# Shaping an antibody against a Tenacibaculum SCP domain

The target was an SCP domain-containing protein from Tenacibaculum: MNNYPLKLLVLCCALILTSCSSNETEIVDNNPEMSITVSEKSIESDILTLINNYRVNNGFSSLSKLEVIKSQTNNHTNYMIEKNEVSHDFFYQRKEYLTQNASAVSVAENVAYGYSTAESVVNAWVKSDGHKKNIEGDFTHFDITAEKSVDGKWYFTNIFVKQ

The starting antibody Fv, numbered sequentially along each chain, was: VH: QVQLQESGGDLVKPGGSLRLSCAASGFTFSSYRMNWVRQAPGKGLEWLSSINGNGNDINYADSVKGRFTISRDNAKNSLYLQMNSLRAEDTAVYYCARFRPPFSGDDPTGYWGQGTLVTVSS VL: QSALTQPPSASGSPGQSVTISCTGTSSIDSGYNDVSWYQQHPGKAPKLMIYEDSERASGVPDRFSGSKSGNTASLTVSGLQAEDEADYFCSSRLDGGRYVFGGGTKLTVL

Predicted complex (target, then binder):
């Protein structure tokens, strides 16, 4: 009765059930977004902070994150990487999705490519009248996805929603 | 400095074939969607085809779909247009172009070659 | 089929302003079919003047301005000069990397 190699691995997984991970993970779920410290996400949080600082400094209300927006920014940033170009392709579909799934009454989008820091992309957007209009807009929520392509350059999708 | 140079324009008979080339320099060619646009004598611009940077997304205008084939060779910084089953209405100056992509950190100037003349006539 | 409609001609005297319209089907009314404007002098390649509805290309004087409202984009040339006499084309990117050009407007400087 010595099935230790395989059944012990399975039993160790079962013993892990008593000490895992799932209990502590569920406790942390109260504020999972506040504990994000991974380097691949720091540019995203820095961009959102810089936009909110700009808004408050210019007399606009700060915006809150909304996870359903993140699904759309993620899909579109990955689309742009796959197509090897920045675009607003299929924006109507993203707007329709957010209207139906986030009760959005208005939606705006800023995209970018090739900026290497949060400061550089936000500064570029605020110097552009069309992008600045979106940043200053009458919105309640936003989110962003920034991802690097295989060539090491960042693609950005920032979406604003009014609920 | 960005340069685009078309070549291969010629006089051909209806039903003939021709291959246009566009040599690119001064930018990272593989990072940009490239386009072919034509202009018949005294007429406006007609977009014909585009191909994205890595070549996996290709589009054609209905007027040339099935007859024209866009391709690129990123190792040679070259764009191509294979034109088959040519018709008199294909007579035009053919431009290769890099359109300005939506907001990017790269040069905001769009670039066009000087064009190459294709004449389809008996 | 997507189409961009421009007036075939426009005119103005030196120093005046002229506005050229570019009206699309409902496709440019979706909010982000960005409009570009090109200037073309006879025998020359087109030159980008405006991109993303209102952004001036490098080296373009600020007397050229672009705007878009609903389904109509506009190019305004203020302080009209003789060298502004040219053909002007609007263009839009459609979803998936397709493009369309307007029919063109011949601007005459009187």
């Amino acid at each position: 009765m010595n099935n230790y190699p395989l059944k012990l691995l399975v039993l160790c997984c079962a013993l892990i059930l008593t000490s895992c991970s799932s209990n502590e993970t569920e406790i942390v779920d109260n504020n999972p977004e506040m504990s994000i410290t991974v380097s691949e996400k720091s540019i995203e949080s820095d961009i959102l902070t810089l936009i909110n600082n700009y808004r408050v400094n210019n007399g606009f209300s700060s915006l809150s994150k909304l996870e359903v927006i993140k699904s759309q920014t993620n899909n579109h940033t990955n689309y742009m990487i796959e197509k090897n170009e920045v675009s607003h392709d299929f924006f109507y579909q993203r707007k329709e999705y957010l209207t139906q799934n986030a009760s959005a009454v208005s939606v705006a989008e800023n995209v970018a490519y090739g900026y290497s820091t949060a400061e550089s992309v936000v500064n570029a957007w605020v110097k552009s009248d069309g992008h600045k209009k979106n940043i200053e807009g009458d919105f309640t929520h936003f989110d962003i996805t920034a991802e690097k392509s295989v060539d090491g350059k960042w693609y950005f999708t920032n979406i604003f929603v009014k609920q | 400095q960005v340069q685009l140079q078309e070549s291969g324009g010629d006089l051909v008979k209806p039903g003939g074939s021709l291959r246009l080339s566009c040599a690119a320099s001064g930018f990272t060619f593989s990072s940009y969607r490239m386009n072919w646009v034509r202009q018949a004598p005294g007429k406006g611009l007609e977009w014909l085809s585009s191909i994205n940077g890595n070549g996996n997304d290709i589009n054609y205008a209905d007027s040339v779909k099935g007859r024209f084939t866009i391709s690129r060779d990123n190792a040679k910084n070259s764009l191509y247009l294979q034109m088959n089953s040519l018709r008199a209405e294909d007579t035009a100056v053919y431009y290769c172009a890099r359109f300005r992509p939506p907001f990017s950190g790269d040069d905001p100037t769009g670039y066009w070659g000087q064009g190459t003349l294709v004449t389809v006539s008996s | 089929q997507s189409a961009l409609t421009q007036p075939p001609s426009a005119s103005g005297s030196p120093g005046q302003s002229v506005t050229i319209s570019c009206t699309g089907t409902s496709s440019i009314d979706s909010g982000y079919n960005d409009v570009s404007w090109y200037q073309q002098h006879p025998g020359k390649a087109p030159k980008l003047m405006i991109y993303e509805d209102s952004e001036r290309a490098s080296g373009v004087p600020d007397r050229f301005s672009g705007s878009k409202s609903g389904n109509t984009a506009s190019l305004t040339v203020s302080g009209l000069q003789a060298e502004d006499e040219a053909d002007y084309f609007c263009s839009s990117r459609l979803d998936g990397g397709r493009y369309v050009f307007g029919g063109g407007t011949k601007l005459t400087v009187l």

All structures here were modelled, so take every effect on binding as a prediction.

## The aromatic patch and the E82–N84 edge

Our first design combined heavy-chain S30E and F103N with light-chain Y32E and E55P. Heavy-chain S30 had grazed target N84, and F103 had nestled against target Y115, A124, W125 and H131. Light-chain Y32 had engaged target H88, F91, E109 and N134, while E55 hydrogen-bonded to target S128. Predicted binding was weaker. The asparagine found hydrogen bonds, but both light-chain positions lost their partners, and giving up aromatic packing probably hurt.

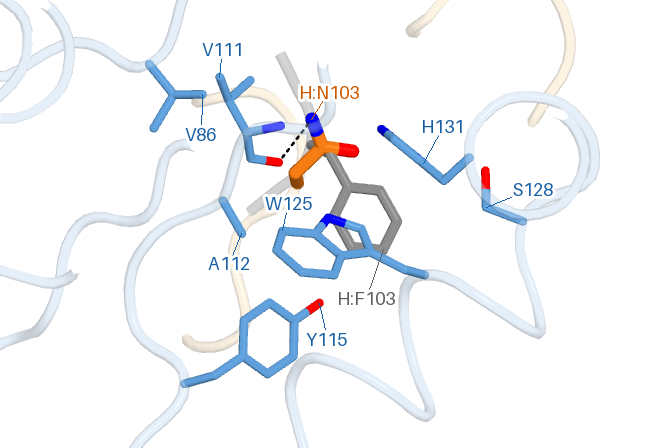
Heavy-chain F103N, old side chain gray and new orange, with target residues including Y115, W125 and H131 in blue. Dashes in these pictures mark polar contacts in a single prediction; a bond that most other predictions lack is treated as absent in the text.

The second design paired heavy-chain F99L, at a position without steady contact, with F103A, on that same aromatic patch. The prediction was about level, so the start remained the running best. The alanine reached only target V86, and the pose shifted. The contacts did not explain why losing the ring was tolerated.

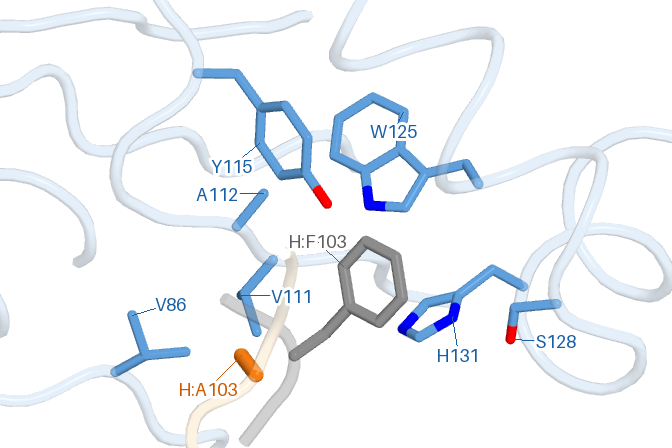
Heavy-chain F103A near target V86, Y115, W125 and H131.

Next came heavy-chain N56R, D57Y and G105A with light-chain I28G. Heavy-chain N56 had brushed target E82, D57 had salt-bridged target K83, and G105 had shared a backbone hydrogen bond with target Y113. Light-chain I28 had no lasting contact. Again, the score hardly moved. The tyrosine engaged target E82 and K83, and the alanine met target G114 and Y115, gains perhaps offset by the lost salt bridge and rearranged neighbouring contacts.

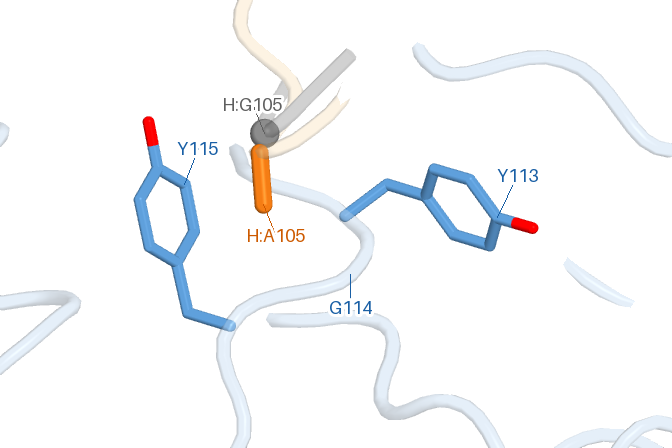
Heavy-chain G105A beside target Y113, G114 and Y115.

Heavy-chain S30L and G53S replaced two residues that had skimmed target N84. The predicted effect was neutral. The new serine hydrogen-bonded to N84, but heavy-chain N54 stopped doing so, plausibly an even trade.

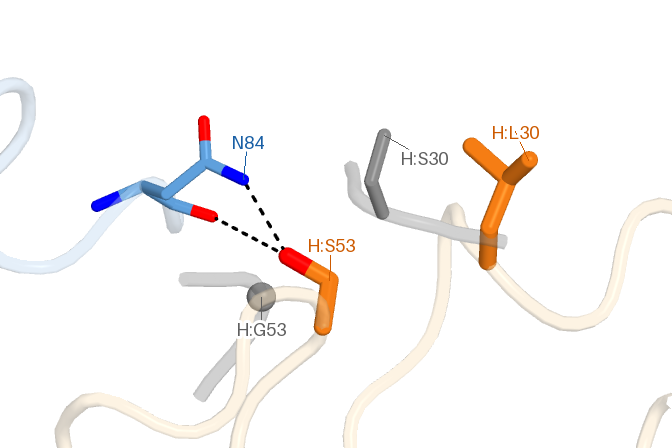
Heavy-chain G53S and S30L around target N84.

## The light-chain loops and the Y113–Y115 stretch

What about light-chain S30I and G97N? The serine had rested on target Y92, and the glycine had just reached target D89. This design came out far behind in the prediction. The asparagine hydrogen-bonded to target E85, but the isoleucine found no steady partner, and light-chain Y32 lost target H88 and N134. The pose had shifted, which may have cost more than the new bond offered.

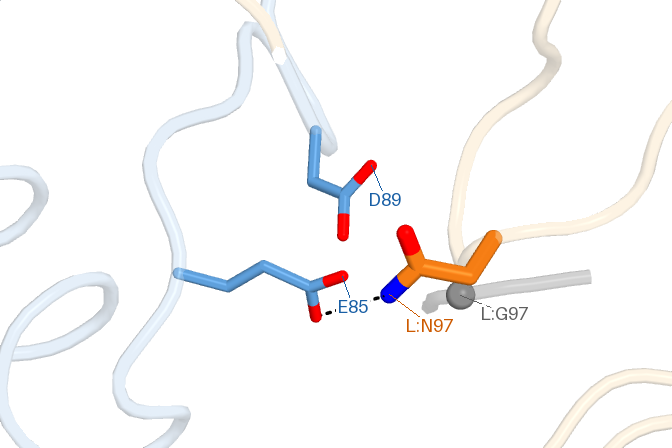
Light-chain G97N with target E85 and D89.

Heavy-chain D57Q and S104L followed. The aspartate had paired with target K83; the serine had lain against target Y113, its backbone bonding to target Y115. The pair was predicted to impair binding severely. No reliable pose emerged, so contacts could not tell us why.

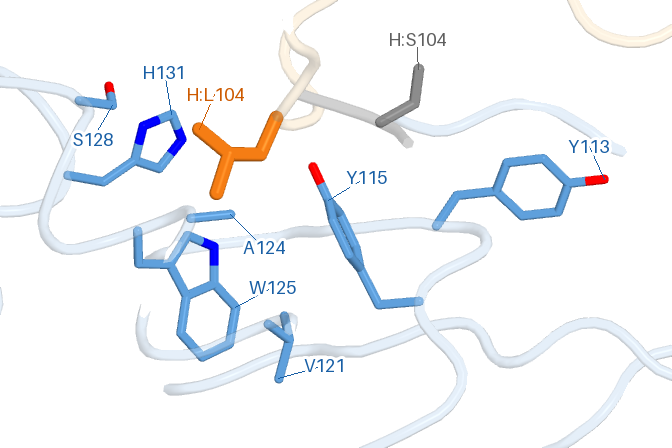
Heavy-chain S104L near target Y113, Y115 and W125.

Still from the starting sequence, the seventh design took just heavy-chain G105A, on the backbone of target Y113, and light-chain I28G, which had no steady partner. It was superior by the score and became the running best. Alanine kept the backbone bond and added a methyl group against target G114 and Y115. That snug fit was the likelier cause, although the two mutations were never separated.

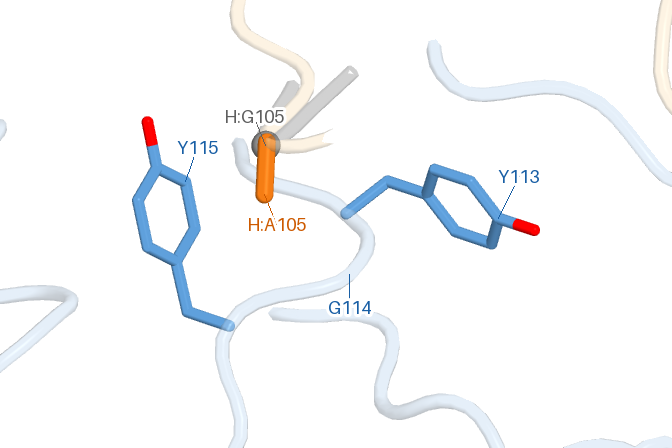
Heavy-chain G105A with target Y113, G114 and Y115.

On that background, heavy-chain R100P and light-chain R98V removed two arginines that had made no sustained target contact. Predicted binding was essentially unchanged, and neither was kept. The replacements also stayed clear, suggesting little direct role for these side chains.

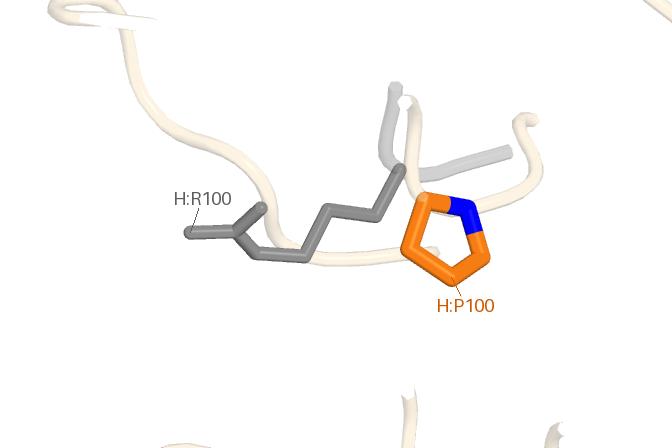
Heavy-chain R100P, with no target residue near enough to draw.

## Along the target from E82 to F90

The ninth design brought together heavy-chain N52D and light-chain G97Y and Y99H. The asparagine had hydrogen-bonded to the backbone of target K83, while the glycine and tyrosine had grazed target D89 and E85, respectively. The predicted effect was strongly negative. Without a trustworthy pose we could only speculate, perhaps blaming added negative charge beside an acidic stretch, or bulk replacing glycine.

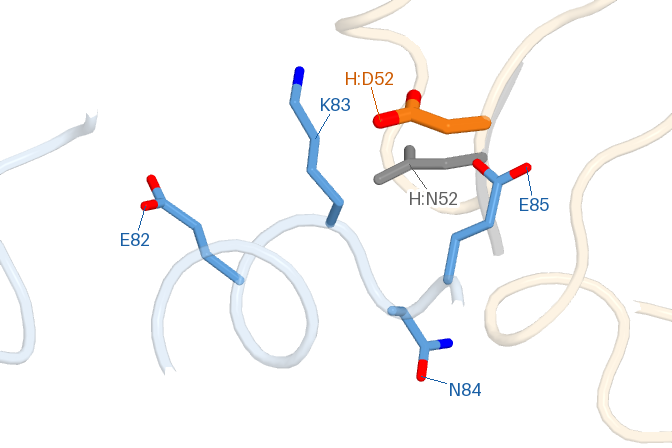
Heavy-chain N52D beside target E82, K83, N84 and E85.

Then came heavy-chain D57E and P101W with light-chain R93Y. The aspartate had salt-bridged target K83, the proline had brushed target V86, and the arginine had bridged target E85 and D89. The design was far inferior by the score. Glutamate preserved its bridge and tryptophan packed widely, but tyrosine offered D89 only a hydrogen bond, and heavy-chain N52 lost target K83. The new packing apparently could not repay those polar losses.

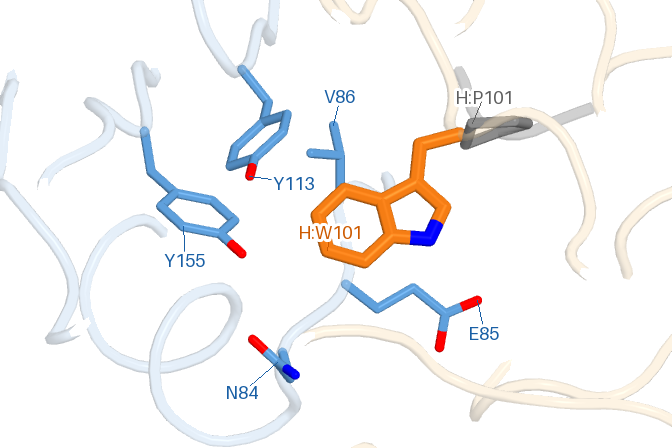
Heavy-chain P101W among target N84, E85, V86, Y113 and Y155.

Another design combined heavy-chain D57W and F103M with light-chain D34L. The old residues had, in turn, paired with target K83, covered the aromatic patch and lightly touched target H88. This one came out ahead in the prediction and became the running best. Tryptophan lay against K83, methionine retained most of the ring's contacts, leucine leaned on H88, and heavy-chain N54 regained target N84. Added nonpolar contact may have helped, but no mutation could be credited alone.

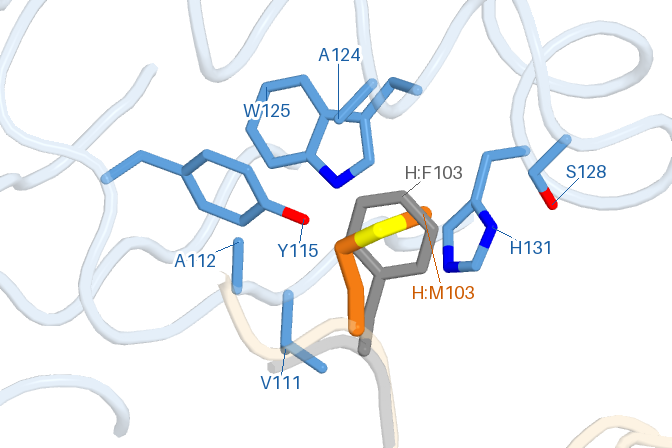
Heavy-chain F103M with target A112, Y115, A124, W125 and H131.

The twelfth design carried heavy-chain N56W and P102F with light-chain R93Y and D95G. The asparagine had skimmed target E82, and the proline had sat on target V86. The arginine had bridged target E85 and D89, and the aspartate had held target D89 and F90 despite D89's like charge. Predicted binding was weaker. All the new rings found packing, but glycine let go of F90 and the arginine's bridges vanished. Both designs containing R93Y thus fell behind, suggesting that its charge mattered.

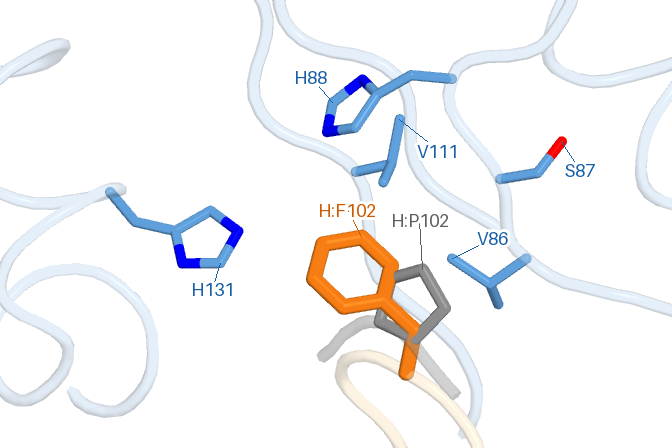
Heavy-chain P102F near target V86, H88 and V111.

Heavy-chain N56R, W57Y and T109G then arrived with light-chain R98V. The asparagine had brushed target E82, the tryptophan had rested on target K83, and the others lacked steady contacts. The combination was predicted to improve binding and became the running best. Arginine now salt-bridged E82, while tyrosine hydrogen-bonded to it and lay against K83. The same pair had formed no such bridge in the third design, so any benefit probably depended on the surrounding sequence.

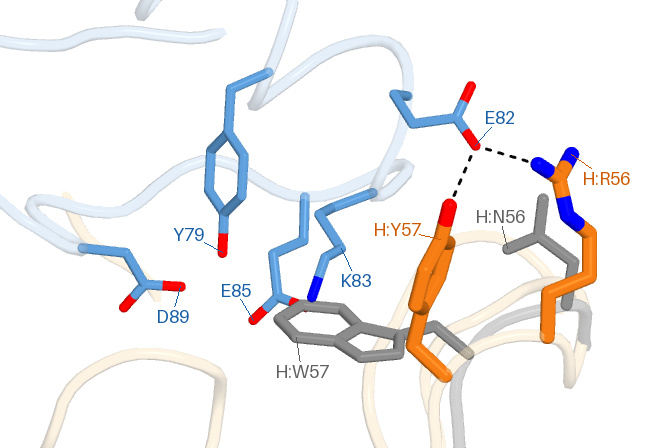
Heavy-chain W57Y and N56R with target residues including E82 and K83.

## The F91–Y92 rim

Light-chain S30L and G31L replaced small residues that had only grazed target Y92 and F91. The design drew about level in the prediction and was not retained. Neither leucine made steady contact. Light-chain Y32 traded target H88, E109 and N134 for target Y92 and K95, possibly a balanced exchange.

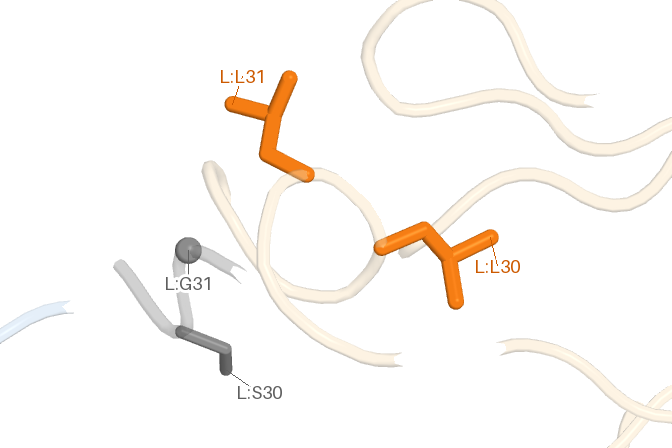
Light-chain S30L and G31L, the old binder overlaid on the new pose, with no target residue near enough to draw.

## The whole interface

The thirteenth design was the overall best, far ahead of the start in the prediction. It carried heavy-chain N56R, D57Y, F103M, G105A and T109G, with light-chain I28G, D34L and R98V.

Its sequence was: VH: QVQLQESGGDLVKPGGSLRLSCAASGFTFSSYRMNWVRQAPGKGLEWLSSINGNGRYINYADSVKGRFTISRDNAKNSLYLQMNSLRAEDTAVYYCARFRPPMSADDPGGYWGQGTLVTVSS VL: QSALTQPPSASGSPGQSVTISCTGTSSGDSGYNLVSWYQQHPGKAPKLMIYEDSERASGVPDRFSGSKSGNTASLTVSGLQAEDEADYFCSSRLDGGVYVFGGGTKLTVL

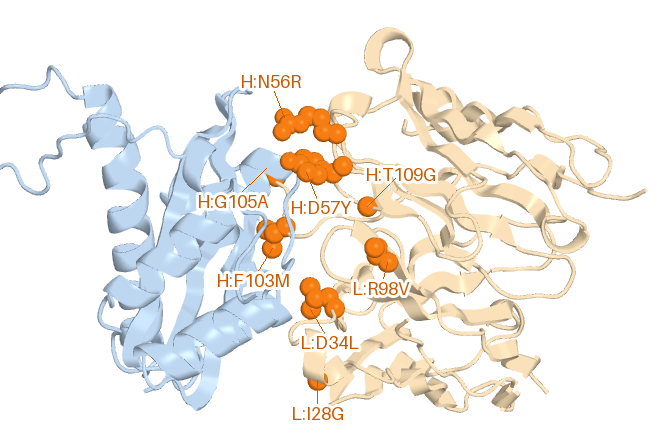
The final complex, target pale blue and binder pale orange, with side chains that differ from the start as orange spheres.

So what did this target want? On the heavy chain, the predictions favored a nonpolar residue such as methionine at 103 against the aromatic patch, and a small alanine at 105 beside target G114 and Y115. Heavy-chain R56 and Y57 suited target E82 in the final context.

The favored designs also met target E85 and D89 with positive charge, from heavy-chain R33 and light-chain R93, and kept aromatic light-chain Y32 on target F91, with light-chain E55 hydrogen-bonding to target S128. Though the evidence came from combined mutations, the predictions discouraged removing the charge of light-chain R93 or the ring of Y32, disturbing heavy-chain N52 or S104, and adding bulk at the expense of established polar contacts.